# Reading a minibinder's interface with a rhodanese domain

Our target was the rhodanese domain of mouse thiosulfate sulfurtransferase.

Target sequence: LGPSLRVLDASWYSPGTRQARKEYQERHVPGASFFDIEECRDTTSPYEMMLPSEAHFGDYVGNLGISNDTHVVVYDGDDLGSFYAPRVWWMFRVFGHRTVSVLNGGFRNWLKEGHPVTS

Starting minibinder: RRLKPASKAVVELADQLLDLFGLSKSQADVHAYVDDKGTDILIIVKNGRALLFYQDKKGQGGFYSLPLSKLEAQIRKHFDDDVSDELMDAVNQ

Co-folded model of the target and the binder:
Amino acid sequence: LGPSLRVLDASWYSPGTRQARKEYQERHVPGASFFDIEECRDTTSPYEMMLPSEAHFGDYVGNLGISNDTHVVVYDGDDLGSFYAPRVWWMFRVFGHRTVSVLNGGFRNWLKEGHPVTS
Amino acid sequence: RRLKPASKAVVELADQLLDLFGLSKSQADVHAYVDDKGTDILIIVKNGRALLFYQDKKGQGGFYSLPLSKLEAQIRKHFDDDVSDELMDAVNQ
């Protein structure tokens, strides 16, 4: 994986159901970083899951190794395939980063096809 | 507090999201509006899941992927009762 490609696990689940960060730590697509939608949001708003500022988003994704020339692939582990990843995909596009896509079939399909995972 | 037809940009977002899910418009319930304050609103419902998007003219809003059972509560956190009632009437029809 070169510096021009990053894969993100953007899983999120209701409290008390599944623990997205723990599941990422136990297994994920090789080379993937965890994108925590709870951290990358407007924490000053009373509304849950508000978009962050452009500066906050830029700092967050920059710390994940993402620059303007990075191709980003987003996935999540939802049973529907890719239910939470589209929010993160949309965030990248809103802030002008159009070289972003969602992993077809999500982590569910990745596992179903027998592709490698790491911890 | 009447809902109006959504902007072209919101309709295009809905199409892109359906493509990501592998769904045609006939396979999901899509509700797209703008409210009387200029807030863009998109709701997509499928298989007990809901996607809720809204964004005001200043670019402030939300994007939620949640169980359908939690949709109404989330809507009422942001919208007044009249708009919330209209949205829920549309979703429940």

Nobody measured binding here; every structure and outcome was a computed prediction.

## 1. Leu20Ala and Phe63Leu

We began with two hydrophobic binder residues. Leu20, in the first helix, touched the target's Pro86, Trp89 and Val102. Phe63, on strand five, lay against target Pro86, Arg87 and Trp90, with a backbone hydrogen bond to Arg87.

Shrinking both seemed to hurt predicted binding badly, and the starting design remained our template, the best so far. The mutant could not be placed reliably on the target. Lost hydrophobic packing was a plausible cause, though neither mutation could be blamed alone.

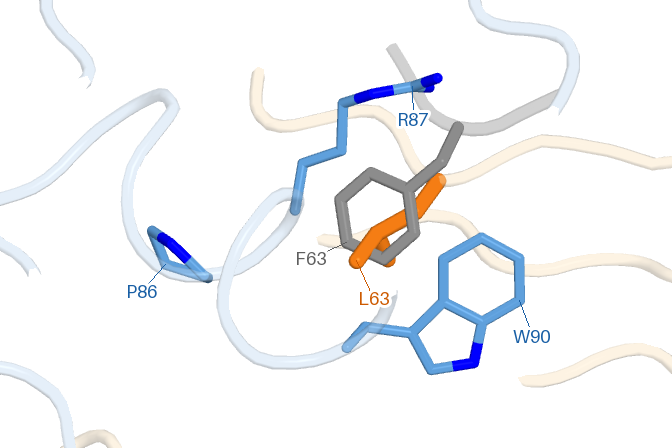
Phe63Leu, with the old side chain in gray, the new in orange, and target Pro86, Arg87 and Trp90 in blue. Dashes in these pictures mark polar contacts in a single prediction; the description keeps to bonds found in a majority of the models.

## 2. Ser65Phe

Further along strand five, the binder's Ser65 nestled against target Phe83 and Tyr84 and hydrogen-bonded to the Phe83 backbone. The Ser65Phe mutant, set against the template, was predicted to be a far weaker binder and was dropped. No trustworthy arrangement of the complex emerged. Phenylalanine had no hydroxyl to offer, and its ring probably needed more room than this site allowed.

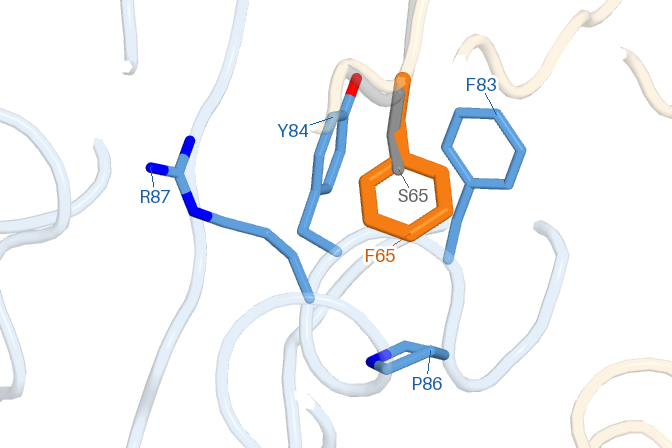
Ser65Phe, laid onto the earlier design's pose, beside target Phe83, Tyr84, Pro86 and Arg87.

## 3. Lys77Ile

In the binder's second helix, Lys77 formed a salt bridge with target Glu48. With Lys77Ile applied, binding was expected to persist about unchanged, so lysine stayed. The isoleucine leaned on target Tyr47 instead. Perhaps that packing offset the lost charge pair, or perhaps the pair had been worth little.

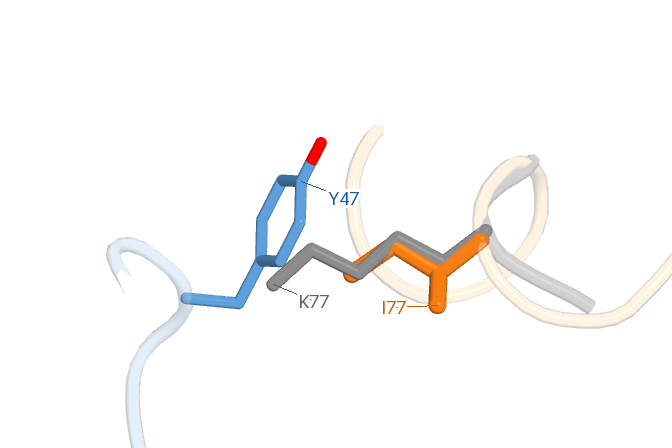
Lys77Ile near target Tyr47, with the old binder laid onto the new pose.

## 4. His78Trp

Next door, the binder's His78 rested on target Tyr47. His78Trp seemed not to matter for predicted binding and was not kept. Despite its size, the tryptophan found no lasting partner on the target, which suggested that the histidine's contact had contributed little.

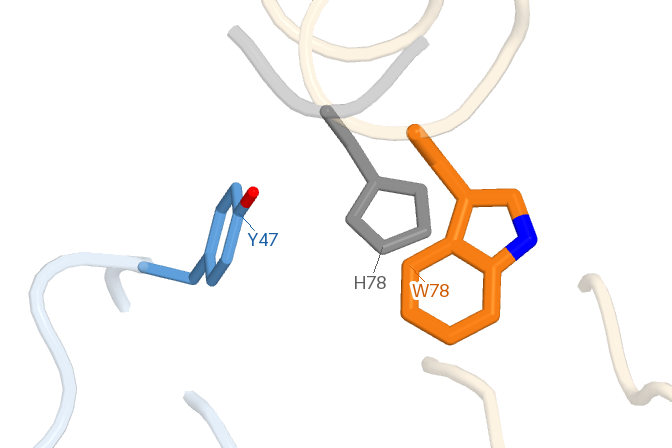
His78Trp alongside target Tyr47.

## 5. Gln16Glu and Phe21Met

Back in the binder's first helix, Gln16 touched target Trp89, while Phe21 met target Phe83 and Pro86. The mutant carrying Gln16Glu and Phe21Met was modelled as a far stronger binder, and it became the template.

Glu16 stayed on Trp89 and added a salt bridge to target Arg93. Met21 only grazed target Leu80, Ser82, Phe83 and Pro86, and binder Lys46 reached Leu80. The charge pair may have helped, or a flexible methionine may have eased the fit; the two were not separated here.

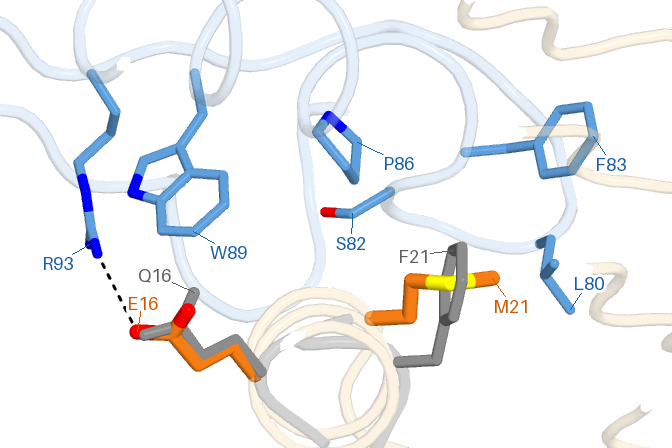
Gln16Glu and Phe21Met with target Leu80, Ser82, Phe83, Pro86, Trp89 and Arg93.

## 6. Tyr64Val

The binder's Tyr64, on strand five, hydrogen-bonded to the backbone of target Glu48 and lay against Met49. After Tyr64Val, the computed hold on the target remained much the same, and the template stood. Valine lost the bond and merely brushed Met49, so those interactions were apparently dispensable.

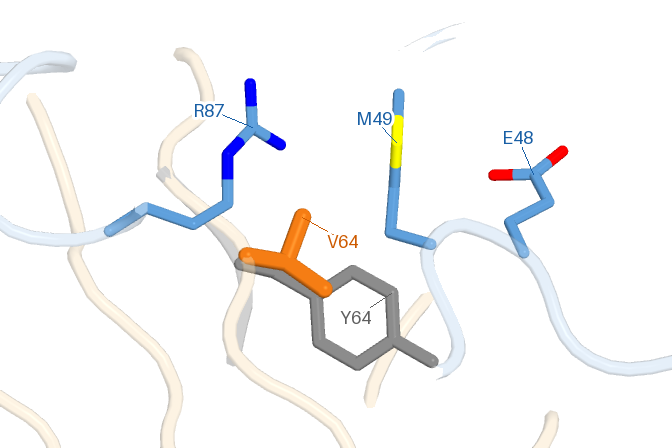
Tyr64Val beside target Glu48, Met49 and Arg87.

## 7. Leu51Gln

On strand four, the binder's Leu51 scarcely reached target Phe83. Leu51Gln seemed to help predicted binding, and it was carried forward.

Glutamine both packed against Phe83 and hydrogen-bonded to its backbone. Elsewhere, binder Leu13 met target Trp90, binder Tyr54 met target Met50, and binder Gly61 formed a backbone-to-backbone hydrogen bond with the target's own Leu51. Binder Lys46 and Arg49 released target Leu80. The likely advantage was an amide that could satisfy a backbone group, as leucine's side chain could not.

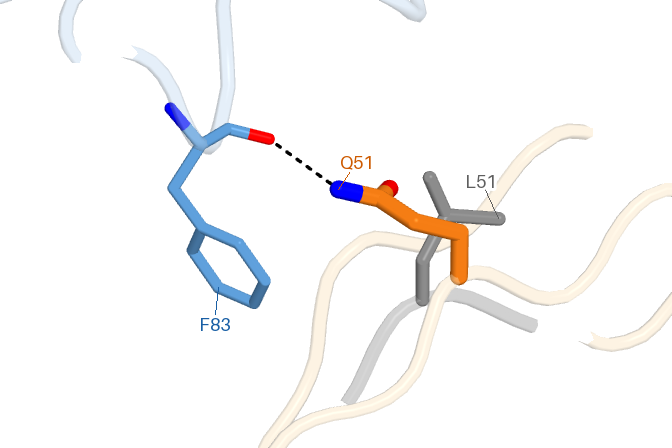
Leu51Gln next to target Phe83.

## 8. Gly61Phe and Gly62Met

What about the two glycines on binder strand five? Gly61 made that backbone bond to target Leu51, and Gly62 skimmed target Met49, Met50 and Trp90. Compared with the template, the Gly61Phe and Gly62Met mutant was predicted to bind more weakly and was set aside.

Phe61 touched target Leu51, Trp90 and Val94, and Met62 touched Met50. However, the backbone bond disappeared, as did the packing by binder Leu13 and Tyr54. Together, the larger side chains may have pushed the strand out of position.

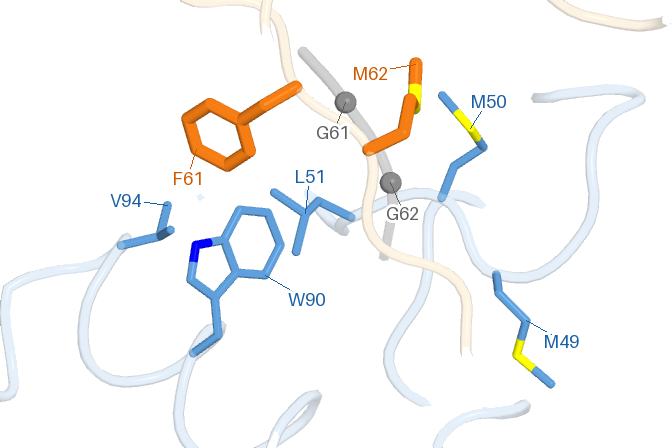
Gly61Phe and Gly62Met among target Met49, Met50, Leu51, Trp90 and Val94.

## 9. Glu16Asp

The binder's Glu16 lay against target Trp89 and paired with Arg93. When Glu16Asp shortened it, binding was expected to hold roughly steady, and glutamate stayed. Aspartate kept the Trp89 contact without the salt bridge. That cast doubt on the bridge as the source of the fifth mutant's gain.

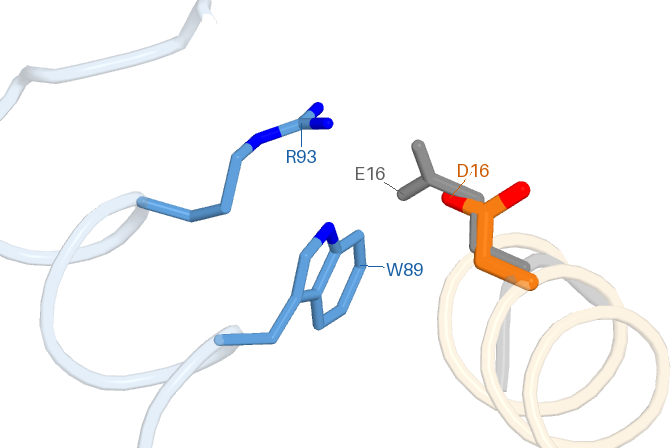
Glu16Asp with target Trp89 and Arg93.

## 10. Lys46Phe

By now the binder's Lys46, on strand three, had no consistent contact with the target. In the prediction, Lys46Phe seemed to help binding greatly, and it joined the template.

The new ring settled against target Phe83, and binder Arg49 regained target Leu80. An aromatic side chain presumably suited this hydrophobic stretch of loop better than a flexible, charged one.

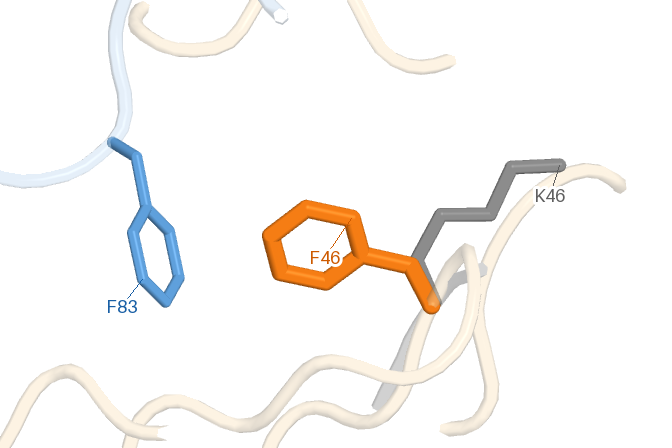
Lys46Phe beside target Phe83.

## 11. Met21Glu and Tyr64Gln

Binder Met21 lightly touched target Ser82 and Pro86, while binder Tyr64 contacted target Glu48 and Met49 and bonded to the Glu48 backbone. The Met21Glu and Tyr64Gln mutant was computed to bind about as well as the template, which was retained.

Glu21 stayed at the fringe of Ser82, Phe83 and Pro86, and Gln64 kept only Met49. Neither original side chain appeared essential, although opposing effects could have cancelled.

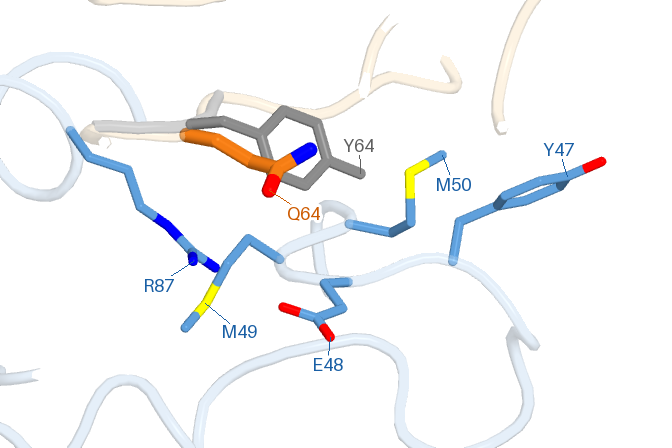
Tyr64Gln with target Tyr47, Glu48, Met49, Met50 and Arg87.

## 12. Ala50Tyr

The binder's Ala50, on strand four, made only glancing contact with target Phe83. With Ala50Tyr in place, the hold on the target was predicted to weaken, so alanine stayed.

Tyrosine hardly engaged Phe83 either. Binder Leu66 picked up target Trp12, but binder Ser65 lost its hydrogen bond to the Phe83 backbone. The added bulk may have acted indirectly, by shifting the neighbouring strand.

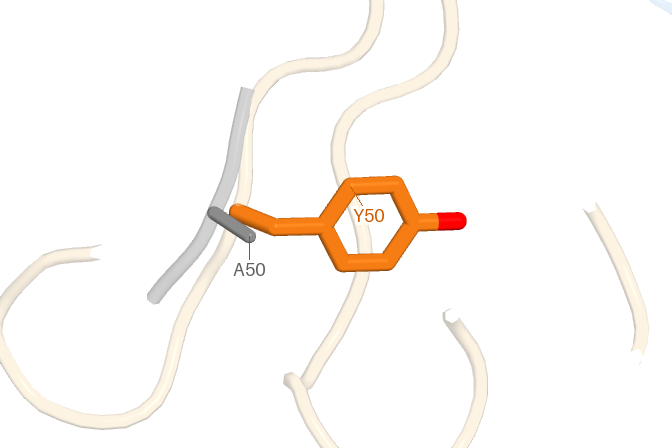
Ala50Tyr, with no target residue near enough to be drawn.

## 13. Gln55Phe

On the same binder strand, Gln55 just reached target Leu51, Trp90 and Val94. Gln55Phe seemed to hurt modelled binding and was discarded. Yet the ring packed against all of those residues, so the contacts did not explain the result. Possibly it was too large or rigid to fit comfortably.

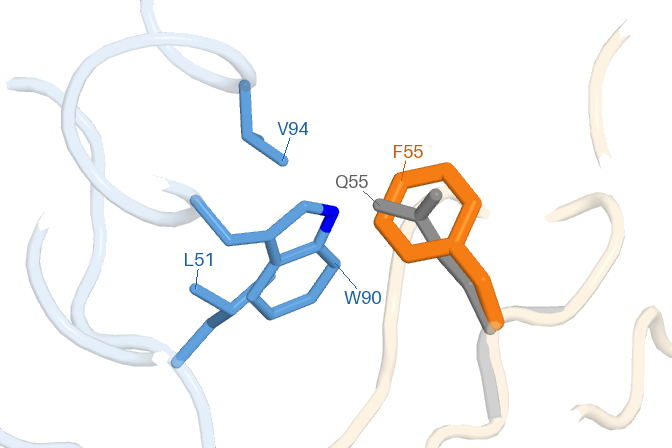
Gln55Phe among target Leu51, Trp90 and Val94.

## 14. Gln51Lys

The binder's Gln51 sat against target Phe83 and bonded to its backbone. The Gln51Lys mutant came out as a weaker predicted binder than the template, so glutamine remained.

Lysine preserved both interactions, but binder Ser65 again lost its bond to Phe83. A longer, positively charged side chain may have disturbed the geometry that let both residues bond there together.

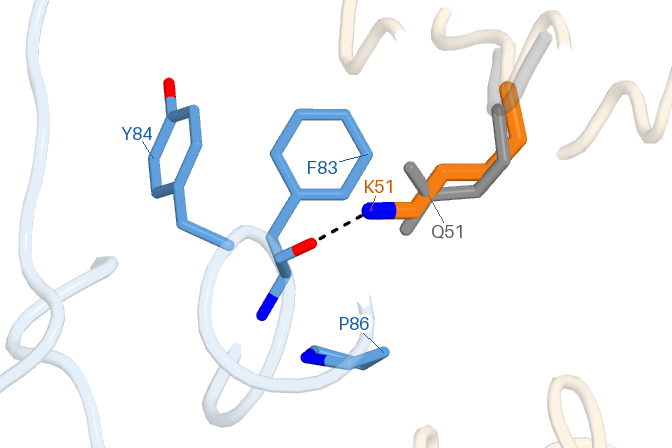
Gln51Lys near target Phe83, Tyr84 and Pro86.

## 15. Tyr54Ile and Gly62Tyr

Binder Tyr54, on strand four, rested on target Met50, and binder Gly62 brushed target Met49 and Met50. Under Tyr54Ile and Gly62Tyr, binding was expected to continue essentially unchanged, and neither was adopted.

Ile54 lost touch with the target, while Tyr62 met Tyr47 and Met50. Among other shifts, binder Gln60 reached Met50 and binder Gly61 lost its backbone bond. Gains and losses may simply have balanced.

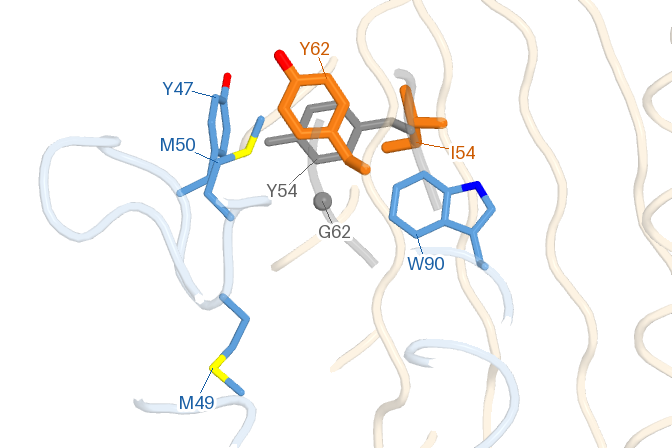
Tyr54Ile and Gly62Tyr with target Tyr47, Met49, Met50 and Trp90.

## 16. Gln55Leu and Gly62Ala

Binder Gln55 still only skirted target Leu51, Trp90 and Val94, as Gly62 did target Met49 and Met50. Together, Gln55Leu and Gly62Ala seemed to help predicted binding, and both entered the template.

Leu55 now pressed against Trp90, and Ala62 against Met50. Modest hydrophobic groups probably filled space without displacing their neighbours, though neither mutation was tried alone.

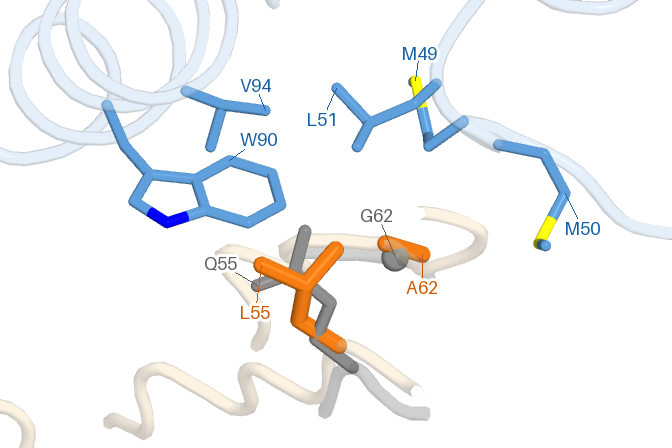
Gln55Leu and Gly62Ala amid target Met49, Met50, Leu51, Trp90 and Val94.

## 17. Leu20Asp

The binder's Leu20 lay against target Pro86, Trp89 and Val102. The Leu20Asp mutant was modelled as roughly equivalent to the template in binding, and leucine stayed.

Aspartate touched target Ser101 and Val102 and hydrogen-bonded to the Val102 backbone. Binder Leu17 and Gln51 took up target Pro86, while other contacts lapsed, including binder Phe46 with target Phe83. The new bond and repacking may have compensated for the missing leucine.

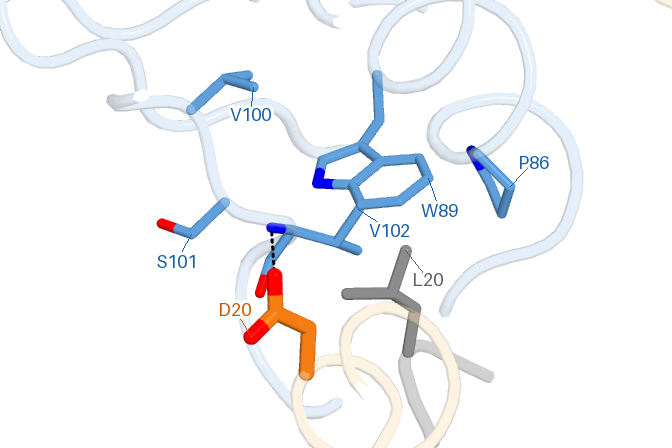
Leu20Asp beside target Pro86, Trp89, Val100, Ser101 and Val102.

## 18. Tyr54Phe and Tyr64Val

Binder Tyr54 touched target Met50, and binder Tyr64 held target Glu48 and Met49, with its bond to the Glu48 backbone. When Tyr54Phe and Tyr64Val were applied, predicted binding stayed about level, and the template was kept.

Phe54 remained on Met50, suggesting that the ring sufficed without its hydroxyl. Val64 only grazed target Met49 and Arg87, and binder Asn47 reached target Leu80. Once again, Tyr64 looked replaceable.

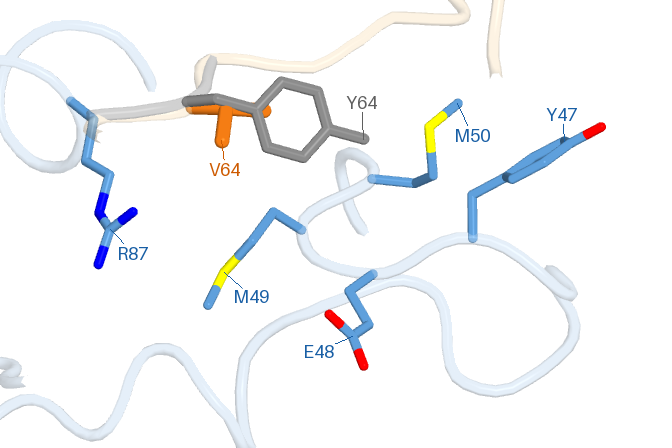
Tyr64Val alongside target Tyr47, Glu48, Met49, Met50 and Arg87.

## What the target asked of a binder

The best design overall was the sixteenth mutant, carrying Gln16Glu, Phe21Met, Lys46Phe, Leu51Gln, Gln55Leu and Gly62Ala. It was predicted to bind far better than the start, through a confidently modelled interface.

Final sequence: RRLKPASKAVVELADELLDLMGLSKSQADVHAYVDDKGTDILIIVFNGRAQLFYLDKKGQGAFYSLPLSKLEAQIRKHFDDDVSDELMDAVNQ

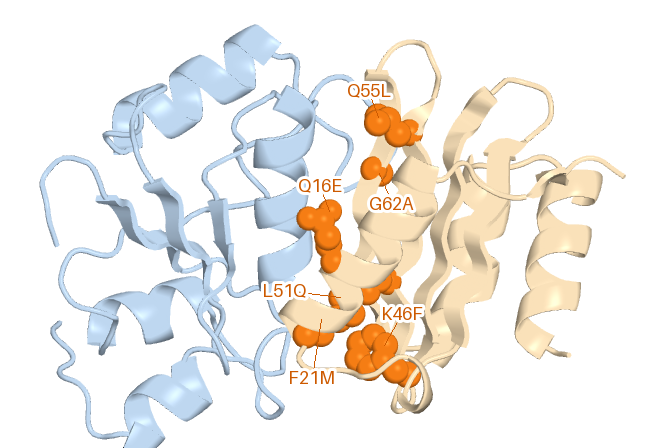
The whole final complex, with the target pale blue, the binder pale orange, and side chains that differ from the start as orange spheres.

So what did the predictions favor? Around target Phe83, they favored an aromatic ring at binder position 46 and neutral hydrogen-bonding side chains, Gln51 and Ser65, for the loop's backbone. Nearby, binder Arg49 paired with target Asp78, though it was never varied.

Along the target helix bearing Trp89 and Trp90, the preferred binder offered a hydrophobic face of Leu13, Leu17, Leu20, Phe53, Leu55 and Phe63, with aspartate tolerated at 20. An acidic residue at 16 was favored in company with methionine at 21, as was leucine at 55 with alanine at 62. Binder Gly61 lay backbone to backbone with target Leu51, while binder positions 54, 64, 77 and 78 were forgiving of the substitutions tried.

The predictions argued against large rings at binder positions 50, 55 and 65, lysine at 51, bulky residues at 61 and 62 together, and shrinking 20 and 63 together. Broadly, they favored added packing that fitted the available space and left the hydrogen bonds to the backbones of target Phe83 and Leu51 intact.